# A two-helix minibinder against an Amorphus cupin protein

A tyrosine, offering both a ring to pack against and a hydroxyl for hydrogen bonding, stands out in the site studied on this quercetin dioxygenase-like cupin family protein from Amorphus. All structures and binding outcomes described here came from computation, not experiment.

Target sequence: MAGLSVTLDETTWHPWEDPEQGRDDRVSWTTVFPEHLAPVVGIADIDPGGALPRHYHAPVEIYHVIEGVGEVEIAGEIHSLREGVTAYVPANAWHETRNTGEGPLRILYFFPEARFEDVDYHFR

Starting binder, 63 residues: SEEMIRFLEELISDGEDMLAGAKQLVAQMKQNAEDATEFERAKRPLEEFIARLKAMLAAERAQ

The predicted pose of the binder on its target:
Amino acid sequence: MAGLSVTLDETTWHPWEDPEQGRDDRVSWTTVFPEHLAPVVGIADIDPGGALPRHYHAPVEIYHVIEGVGEVEIAGEIHSLREGVTAYVPANAWHETRNTGEGPLRILYFFPEARFEDVDYHFR
Amino acid sequence: SEEMIRFLEELISDGEDMLAGAKQLVAQMKQNAEDATEFERAKRPLEEFIARLKAMLAAERAQ
């Protein structure tokens, strides 16, 4: 993991927090380039049993599964995730992503129409 | 560096797979008579992102 470790050491990482259950240390995310390129591109890593808690944001988002298995609920619909799946999150859609496998779930996420600072996350 | 080259190569591969998946999903939406307008707008920024990664990779290899 040397390449990703270098990126992790040089970028700001954010844990996900669930207002009811607190933070899940199995979930981390970062942007690929700290220089705030538009569009926003990043990587989310979810360990087994972890989840990106339910949230929404105004910009549309695209997920692409690099590794692992899981599920994403988008606007009340559950979609299976596995390596090679691309999922579309509409503007302001509630979504939650869960690792249902035994290994890491790694997702490339992409905000095609936003800058890093323009994505405002809402958990309620 | 060799680590940066490997990182860029993997990210380009993942980005191209994402683009292919996005195109397939748009095609399915159109086949089902669904509005793909917002999703189609994502295609060009994703293509530009991939092109930028390839330019970065070429520059890294030239060192």

That tyrosine, the target's Tyr88, lay on a strand, as did Val41, Ile62, His64, Ile66, Leu108 and Phe110. Target loops added Val32, Phe33, Pro112 and Glu113. The binder laid two helices against this largely hydrophobic surface. Each mutant was made from the running best, initially the starting design, and compared with it. All mutations were in the binder.

## 1. Asp14Leu

Asp14Leu left predicted binding about the same. On the first helix, both aspartate and leucine packed against the target's Ile66. Leucine is the more natural partner for an isoleucine, but it found no additional contact, and the mutation was not kept.

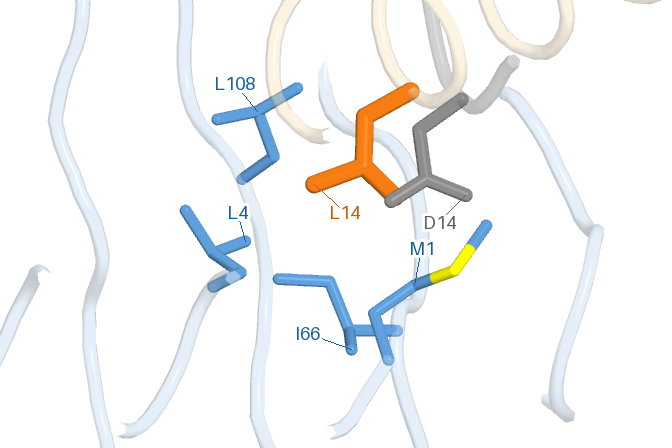
Asp14Leu beside target Met1, Leu4, Ile66 and Leu108, with the old side chain gray, the new one orange and target residues blue. The close-ups each come from a single predicted structure, whose polar contacts are dashed; only those that persist from model to model count as bonds in the text.

## 2. Leu11Val/Leu46Ile/Arg52Tyr

With Leu11Val/Leu46Ile/Arg52Tyr, the modelled interface deteriorated sharply, and the binder could not be placed reliably. Leu11 had packed against target Phe33 and Leu46 against target Phe110, while Arg52 had only grazed target Leu37. Valine and isoleucine branch close to the backbone and may have fitted the aromatic rings less well, but the three effects could not be separated.

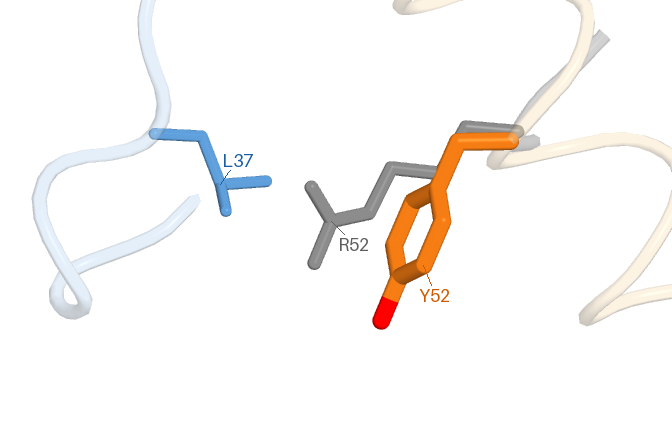
Arg52Tyr near target Leu37, with the mutant overlaid on the earlier design's pose.

## 3. Met18Ala

The Met18Ala mutant was predicted to bind worse. Met18, on the first helix, had reached the target's Ile62, His64, Leu108 and Phe110. With alanine the binding mode became uncertain, probably because a lone methyl group could not fill the space among these strand residues.

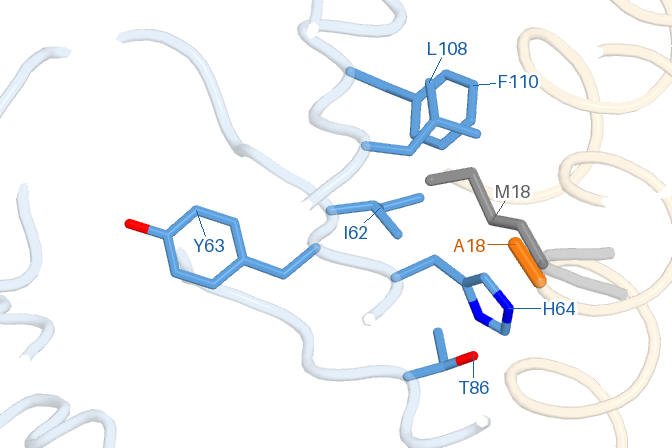
Met18Ala among target Ile62, His64, Leu108 and Phe110.

## 4. Met18Val

Met18Val was also expected to give a weaker binder, again without a dependable pose. Valine is hydrophobic but short and branched. The result suggested that spanning the target's Ile62, His64, Leu108 and Phe110 depended on methionine's reach and flexibility as well as its nonpolar character.

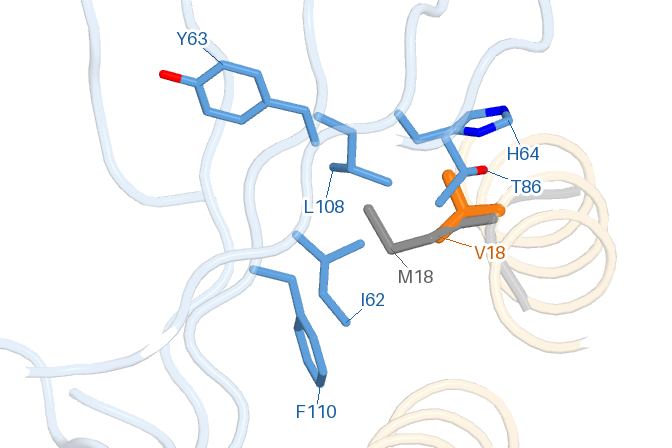
Met18Val overlaid on the earlier design's pose, near target Ile62, His64, Leu108 and Phe110.

## 5. Phe7Met/Glu38Leu/Phe39Met

Phe7Met/Glu38Leu/Phe39Met was predicted to bind far worse and had no well-defined placement. Phe7 had rested against the target's Leu4 and Val32. On the second helix, Glu38 had hydrogen-bonded to target Tyr88, and Phe39 had packed against that tyrosine and target Ile62. Leucine's side chain cannot make such a hydrogen bond, a plausible cost, although no mutation was isolated.

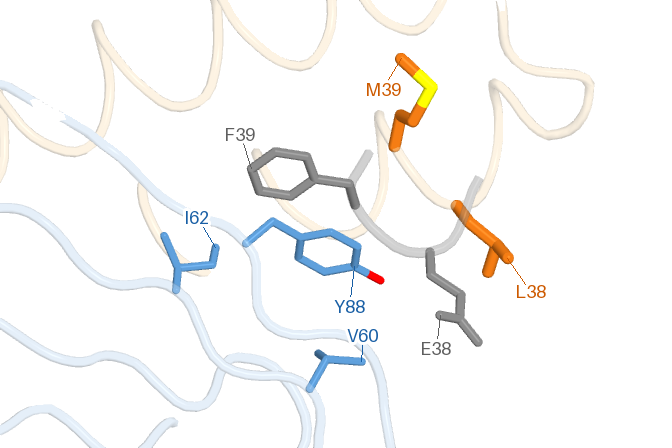
Glu38Leu and Phe39Met overlaid on the earlier design's pose, beside target Val60, Ile62 and Tyr88.

## 6. Met18Leu/Thr37Glu/Phe39Leu

A much weaker binder was expected from Met18Leu/Thr37Glu/Phe39Leu, whose position on the target was unresolved. Thr37 had made no lasting contact, whereas Met18 and Phe39 had both touched target Ile62. Branched leucine may have been a poor substitute for the slender Met18, in line with the earlier losses there, but the other mutations could have contributed.

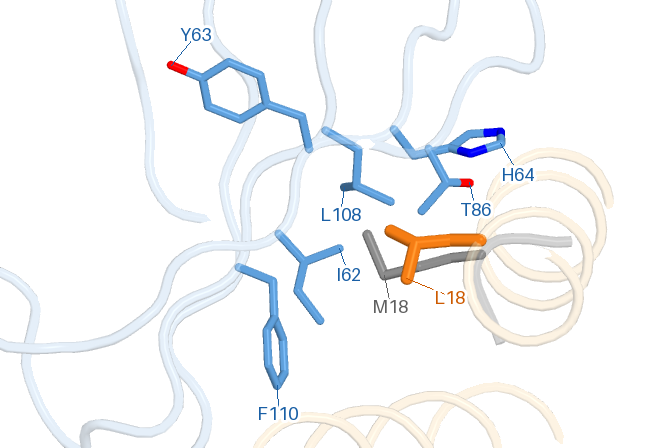
Met18Leu among target Ile62, His64, Leu108 and Phe110.

## 7. Arg52Trp

Arg52Trp caused the modelled interface to deteriorate, leaving no trustworthy pose. Arg52, on the second helix, had only brushed target Leu37, so the contacts did not explain the loss. A flexible, charged side chain may suit this peripheral position better than a bulky ring.

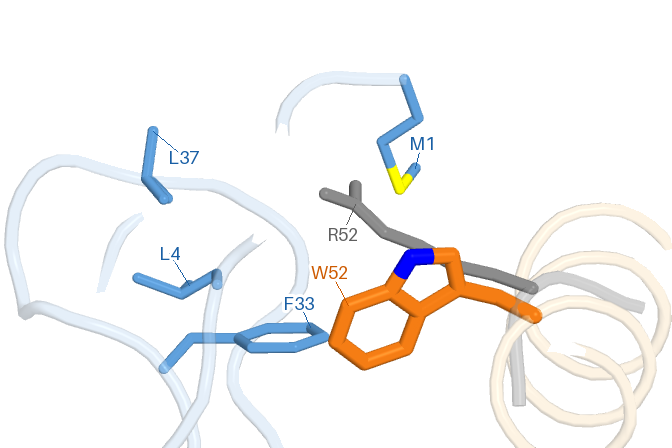
Arg52Trp near target Met1, Leu4, Phe33 and Leu37.

## 8. Phe49Trp

Predicted binding was essentially unchanged by Phe49Trp. Phe49, on the second helix, had packed against the target's Phe33 and Val41. Tryptophan retained Val41 and traded Phe33 for Phe110. The larger ring apparently exchanged one aromatic partner for another without net benefit, and phenylalanine stayed.

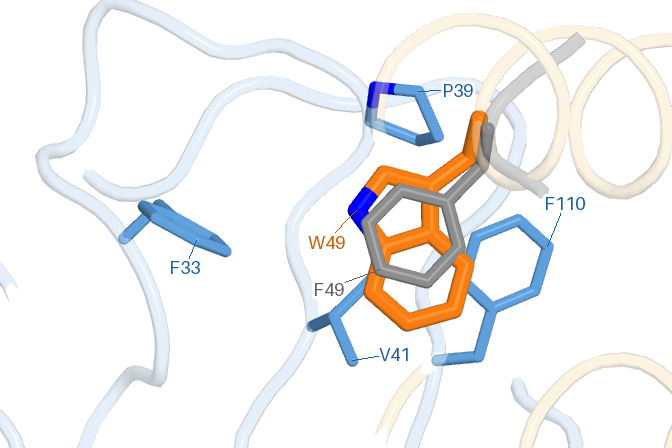
Phe49Trp among target Phe33, Pro39, Val41 and Phe110.

## 9. Pro45Lys

With Pro45Lys, the modelled interface improved greatly, and this mutant became the running best. Lysine packed against target Pro112, as proline had. The gains appeared elsewhere: binder Glu38 now packed against target Tyr88, binder Arg41 against target Glu113, and binder Phe49 against target Pro39.

Proline lacks the backbone amide hydrogen that a helix uses for hydrogen bonding, so its removal may have let the second helix seat more closely. Lys45 itself formed no salt bridge in the model.

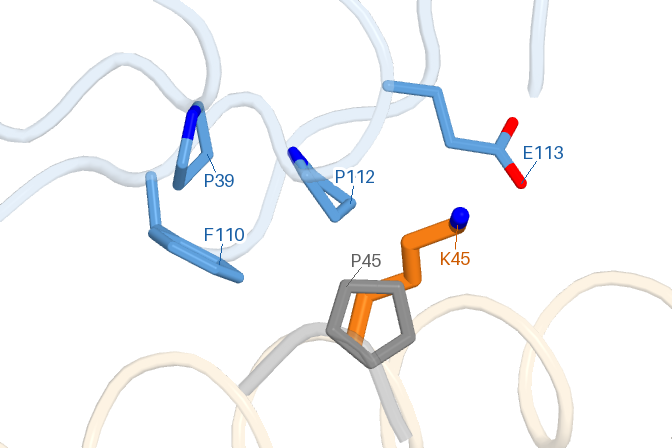
Pro45Lys beside target Pro39, Phe110, Pro112 and Glu113.

## 10. Ala22Val

Ala22Val was predicted to bind much worse than the new running best, and no reliable pose emerged. Ala22, on the first helix, had made only glancing contact with target Thr86. Valine is bulkier and less favorable in helices, but that slight contact gave no clear explanation for so large a loss.

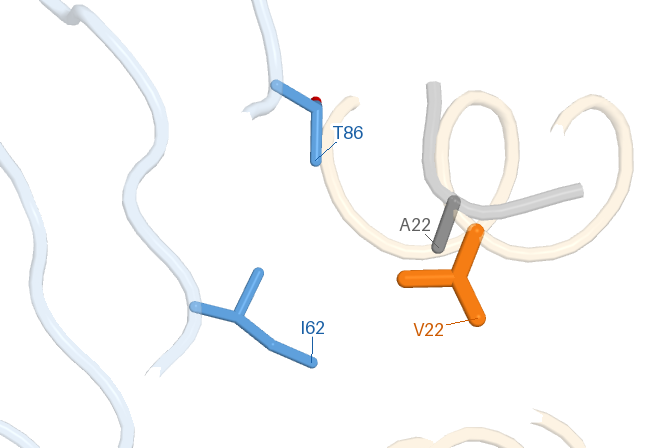
Ala22Val near target Ile62 and Thr86.

## 11. Phe7Met/Asp14Leu/Phe39Leu

Phe7Met/Asp14Leu/Phe39Leu was expected to be a stronger binder, and all three mutations were carried forward. Phe7, which in the running best touched the target's Val6 and Val32, gave way to a methionine against target Leu4 and Thr7. Leu14 kept target Ile66 and added target Met1. Leu39 kept target Tyr88 but lost Ile62.

Elsewhere, binder Glu10 gained packing against target Leu4, and binder Met29 against target Tyr88, while binder Glu3 came near the like-charged target Glu10. Closer packing on the target's N-terminal segment may have outweighed that repulsion. No single mutation could be credited: Asp14Leu alone had been neutral in the starting design, and the other two had appeared in unfavorable combinations.

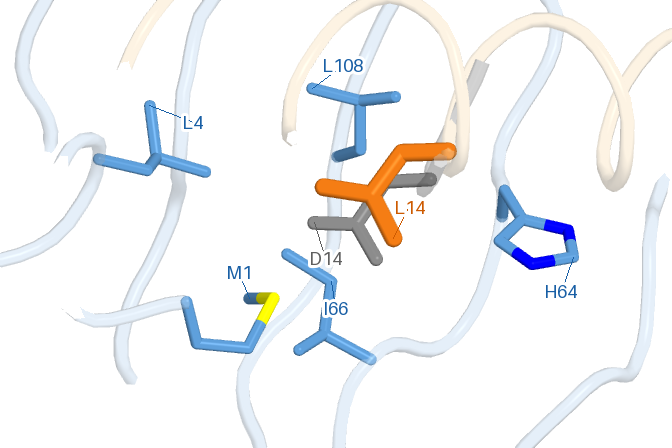
Asp14Leu beside target Met1, Leu4, His64, Ile66 and Leu108.

## 12. Met7Ala/Leu11Ala/Leu46Ile

The modelled interface deteriorated severely with Met7Ala/Leu11Ala/Leu46Ile. Neither alanine held a contact, whereas Met7 had reached target Leu4 and Thr7, and Leu11 target Phe33. Binder Glu10 also lost its packing against target Met1 and its hydrogen bond to the backbone of target Ala2, and the like-charge pairing of binder Glu3 disappeared. Ile46 still met target Phe110, so the truncations, which seemed to loosen the first helix, were the likelier cause.

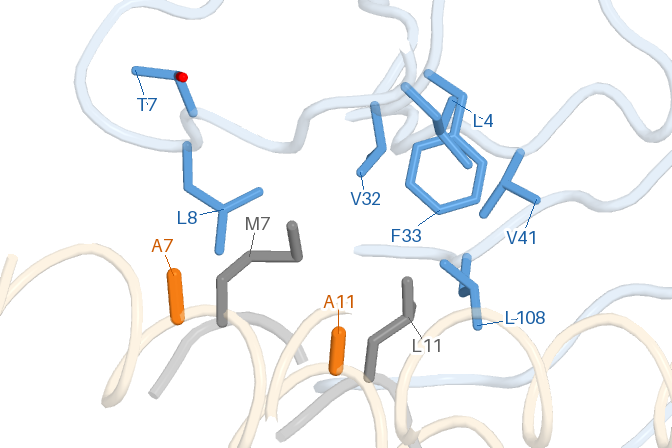
Met7Ala and Leu11Ala near target Leu4, Thr7, Val32 and Phe33.

## 13. Ala22Val

Made in the current running best, Ala22Val had little effect on predicted binding and was not kept. Valine grazed target Ile62 as well as Thr86, while binder Leu25 lost its contact with target Ala87. The contrast with mutant 10 indicated that the cost depended on the surrounding sequence. The smaller Leu39 might have left more room near target Ile62, but this was not tested separately.

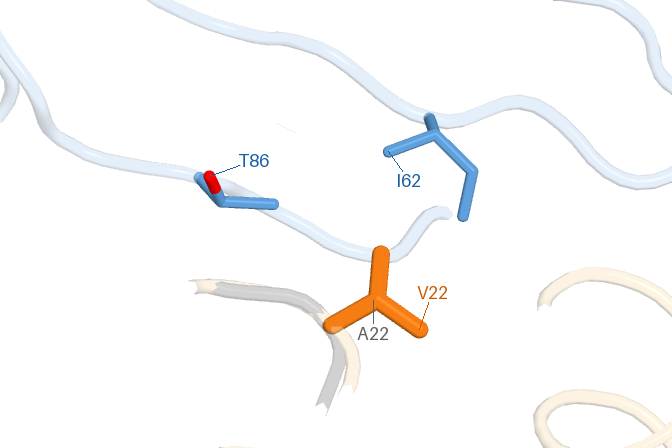
Ala22Val beside target Ile62 and Thr86.

## 14. Leu39Val

Leu39Val was expected to make a far weaker binder, with no settled placement. Leu39 had packed against target Tyr88, as had phenylalanine before it. Valine is shorter than either and branches next to the backbone, so it probably could not reach the ring in the same way.

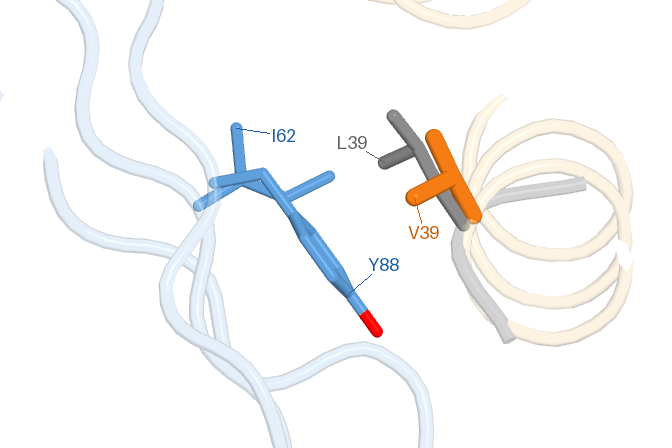
Leu39Val near target Ile62 and Tyr88.

## 15. Leu25Phe

The Leu25Phe mutant was predicted to bind substantially worse, and its pose was uncertain. Leu25, on the first helix, had lain against the target's Thr86 and Ala87. A larger, rigid ring may have been too bulky for that stretch of strand, holding the helix away.

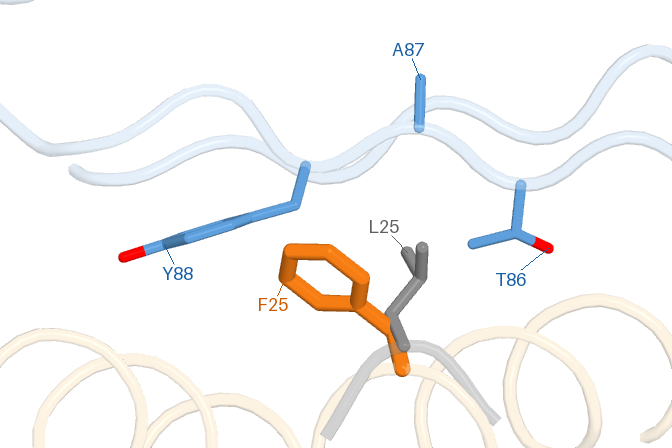
Leu25Phe overlaid on the earlier design's pose, beside target Thr86, Ala87 and Tyr88.

## 16. Leu11Phe/Met18Thr/Phe49Arg

Under Leu11Phe/Met18Thr/Phe49Arg, the modelled interface deteriorated markedly. Phe11 contacted target Leu8 and Val32 instead of Phe33. Thr18 kept target His64 and Phe110 but lost Ile62 and Leu108. Arg49 retained only target Pro39, giving up Phe33, Val41 and Phe110.

Binder Glu10 and Leu14 also lost target Met1, and the backbone hydrogen bond to target Ala2 disappeared. Placing polar and charged groups against the hydrophobic center of the site was probably costly, although each mutation's share remained unknown.

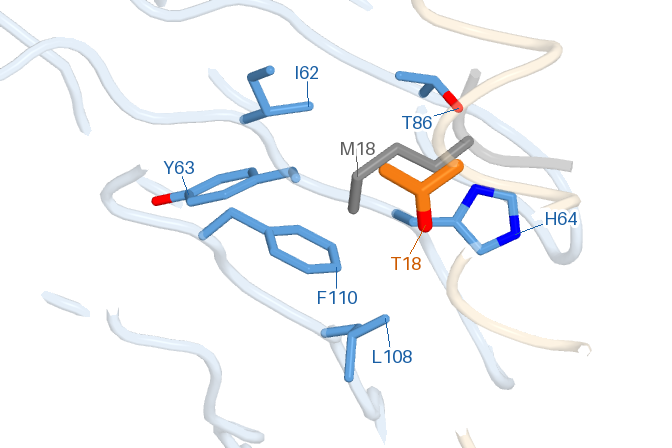
Met18Thr among target Ile62, His64, Leu108 and Phe110.

## 17. Gly15Leu

Gly15Leu was predicted to bind better and became the running best. Gly15, on the first helix, had made no persistent contact, whereas leucine packed against target Leu108. The new side chain appeared to fill unused hydrophobic space, and replacing flexible glycine may also have steadied the helix.

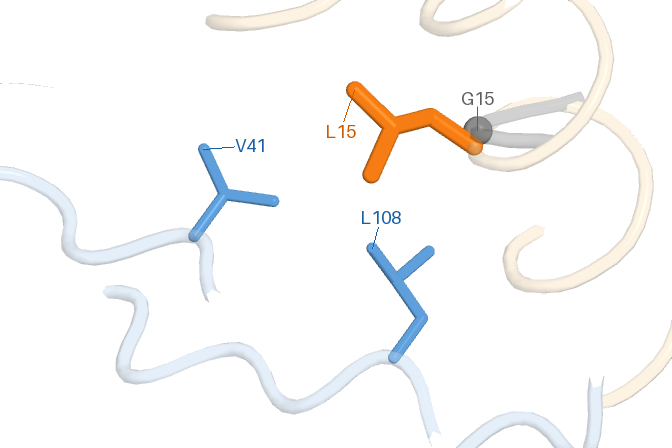
Gly15Leu beside target Val41 and Leu108.

## 18. Met18Phe/Glu38His/Arg41Gln

Met18Phe/Glu38His/Arg41Gln was expected to be a much weaker binder and could not be positioned with confidence. Met18 had bridged the target's strand residues. Glu38 had packed against target Val60, Tyr88 and Pro90, and hydrogen-bonded to Tyr88 and the backbone of target Ala91. Arg41 had formed a salt bridge with target Glu113.

Phenylalanine might crowd the strands, histidine would alter the hydrogen-bond geometry, and neutral glutamine cannot form a salt bridge. Any of these could have contributed.

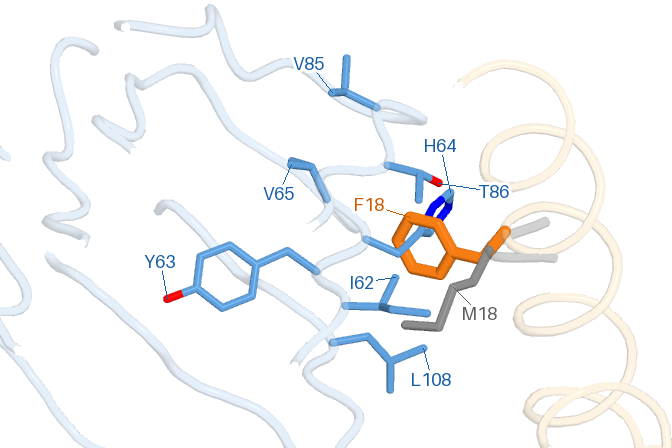
Met18Phe overlaid on the earlier design's pose, near target Ile62, His64, Thr86 and Leu108.

## The final design

The best design overall was mutant 17, carrying Phe7Met/Asp14Leu/Gly15Leu/Phe39Leu/Pro45Lys. It was predicted to bind far better than the starting design, with a confidently modelled interface.

Final sequence: SEEMIRMLEELISLLEDMLAGAKQLVAQMKQNAEDATELERAKRKLEEFIARLKAMLAAERAQ

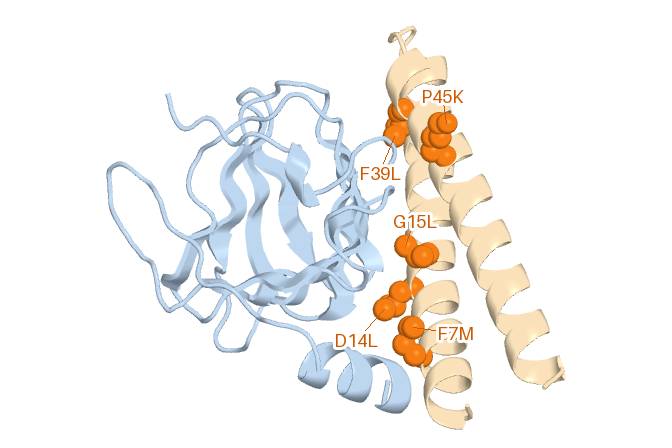
The final complex, with the target pale blue, the binder pale orange and side chains that differ from the start as orange spheres.

## What the target wants from a binder

The predictions favored hydrophobic side chains of closely matched size across the target's strands. Binder Met18 spanned target Ile62, His64, Leu108 and Phe110, and every mutant replacing it fared worse, although only alanine and valine were tested alone. Leucine suited binder position 15 against target Leu108, position 25 against Thr86 and Ala87, and position 39 against Tyr88. Binder Leu46 covered target Phe110, and position 49 accommodated either phenylalanine or tryptophan.

Toward the target's N-terminus and Phe33, the favored design used nonpolar Met7, Leu11 and Leu14, with binder Glu10 hydrogen-bonding to the backbone of target Ala2, Gly3 and Leu4. On the second helix, it kept Glu38 for hydrogen bonds to target Tyr88 and Ala91, and Arg41 for the salt bridge to target Glu113. Support for these residues came from modelled contacts and combined mutations.

The predictions also favored helices free of proline at binder position 45 and glycine at 15, with lysine at 45 giving the largest predicted gain. They disfavored shortening binder Met18 or Leu39 and introducing phenylalanine at 25 or tryptophan at 52. Valine at 22 was neutral at best. Less directly, they argued against alanines at 7 and 11 and against polar or charged side chains at 18 and 49.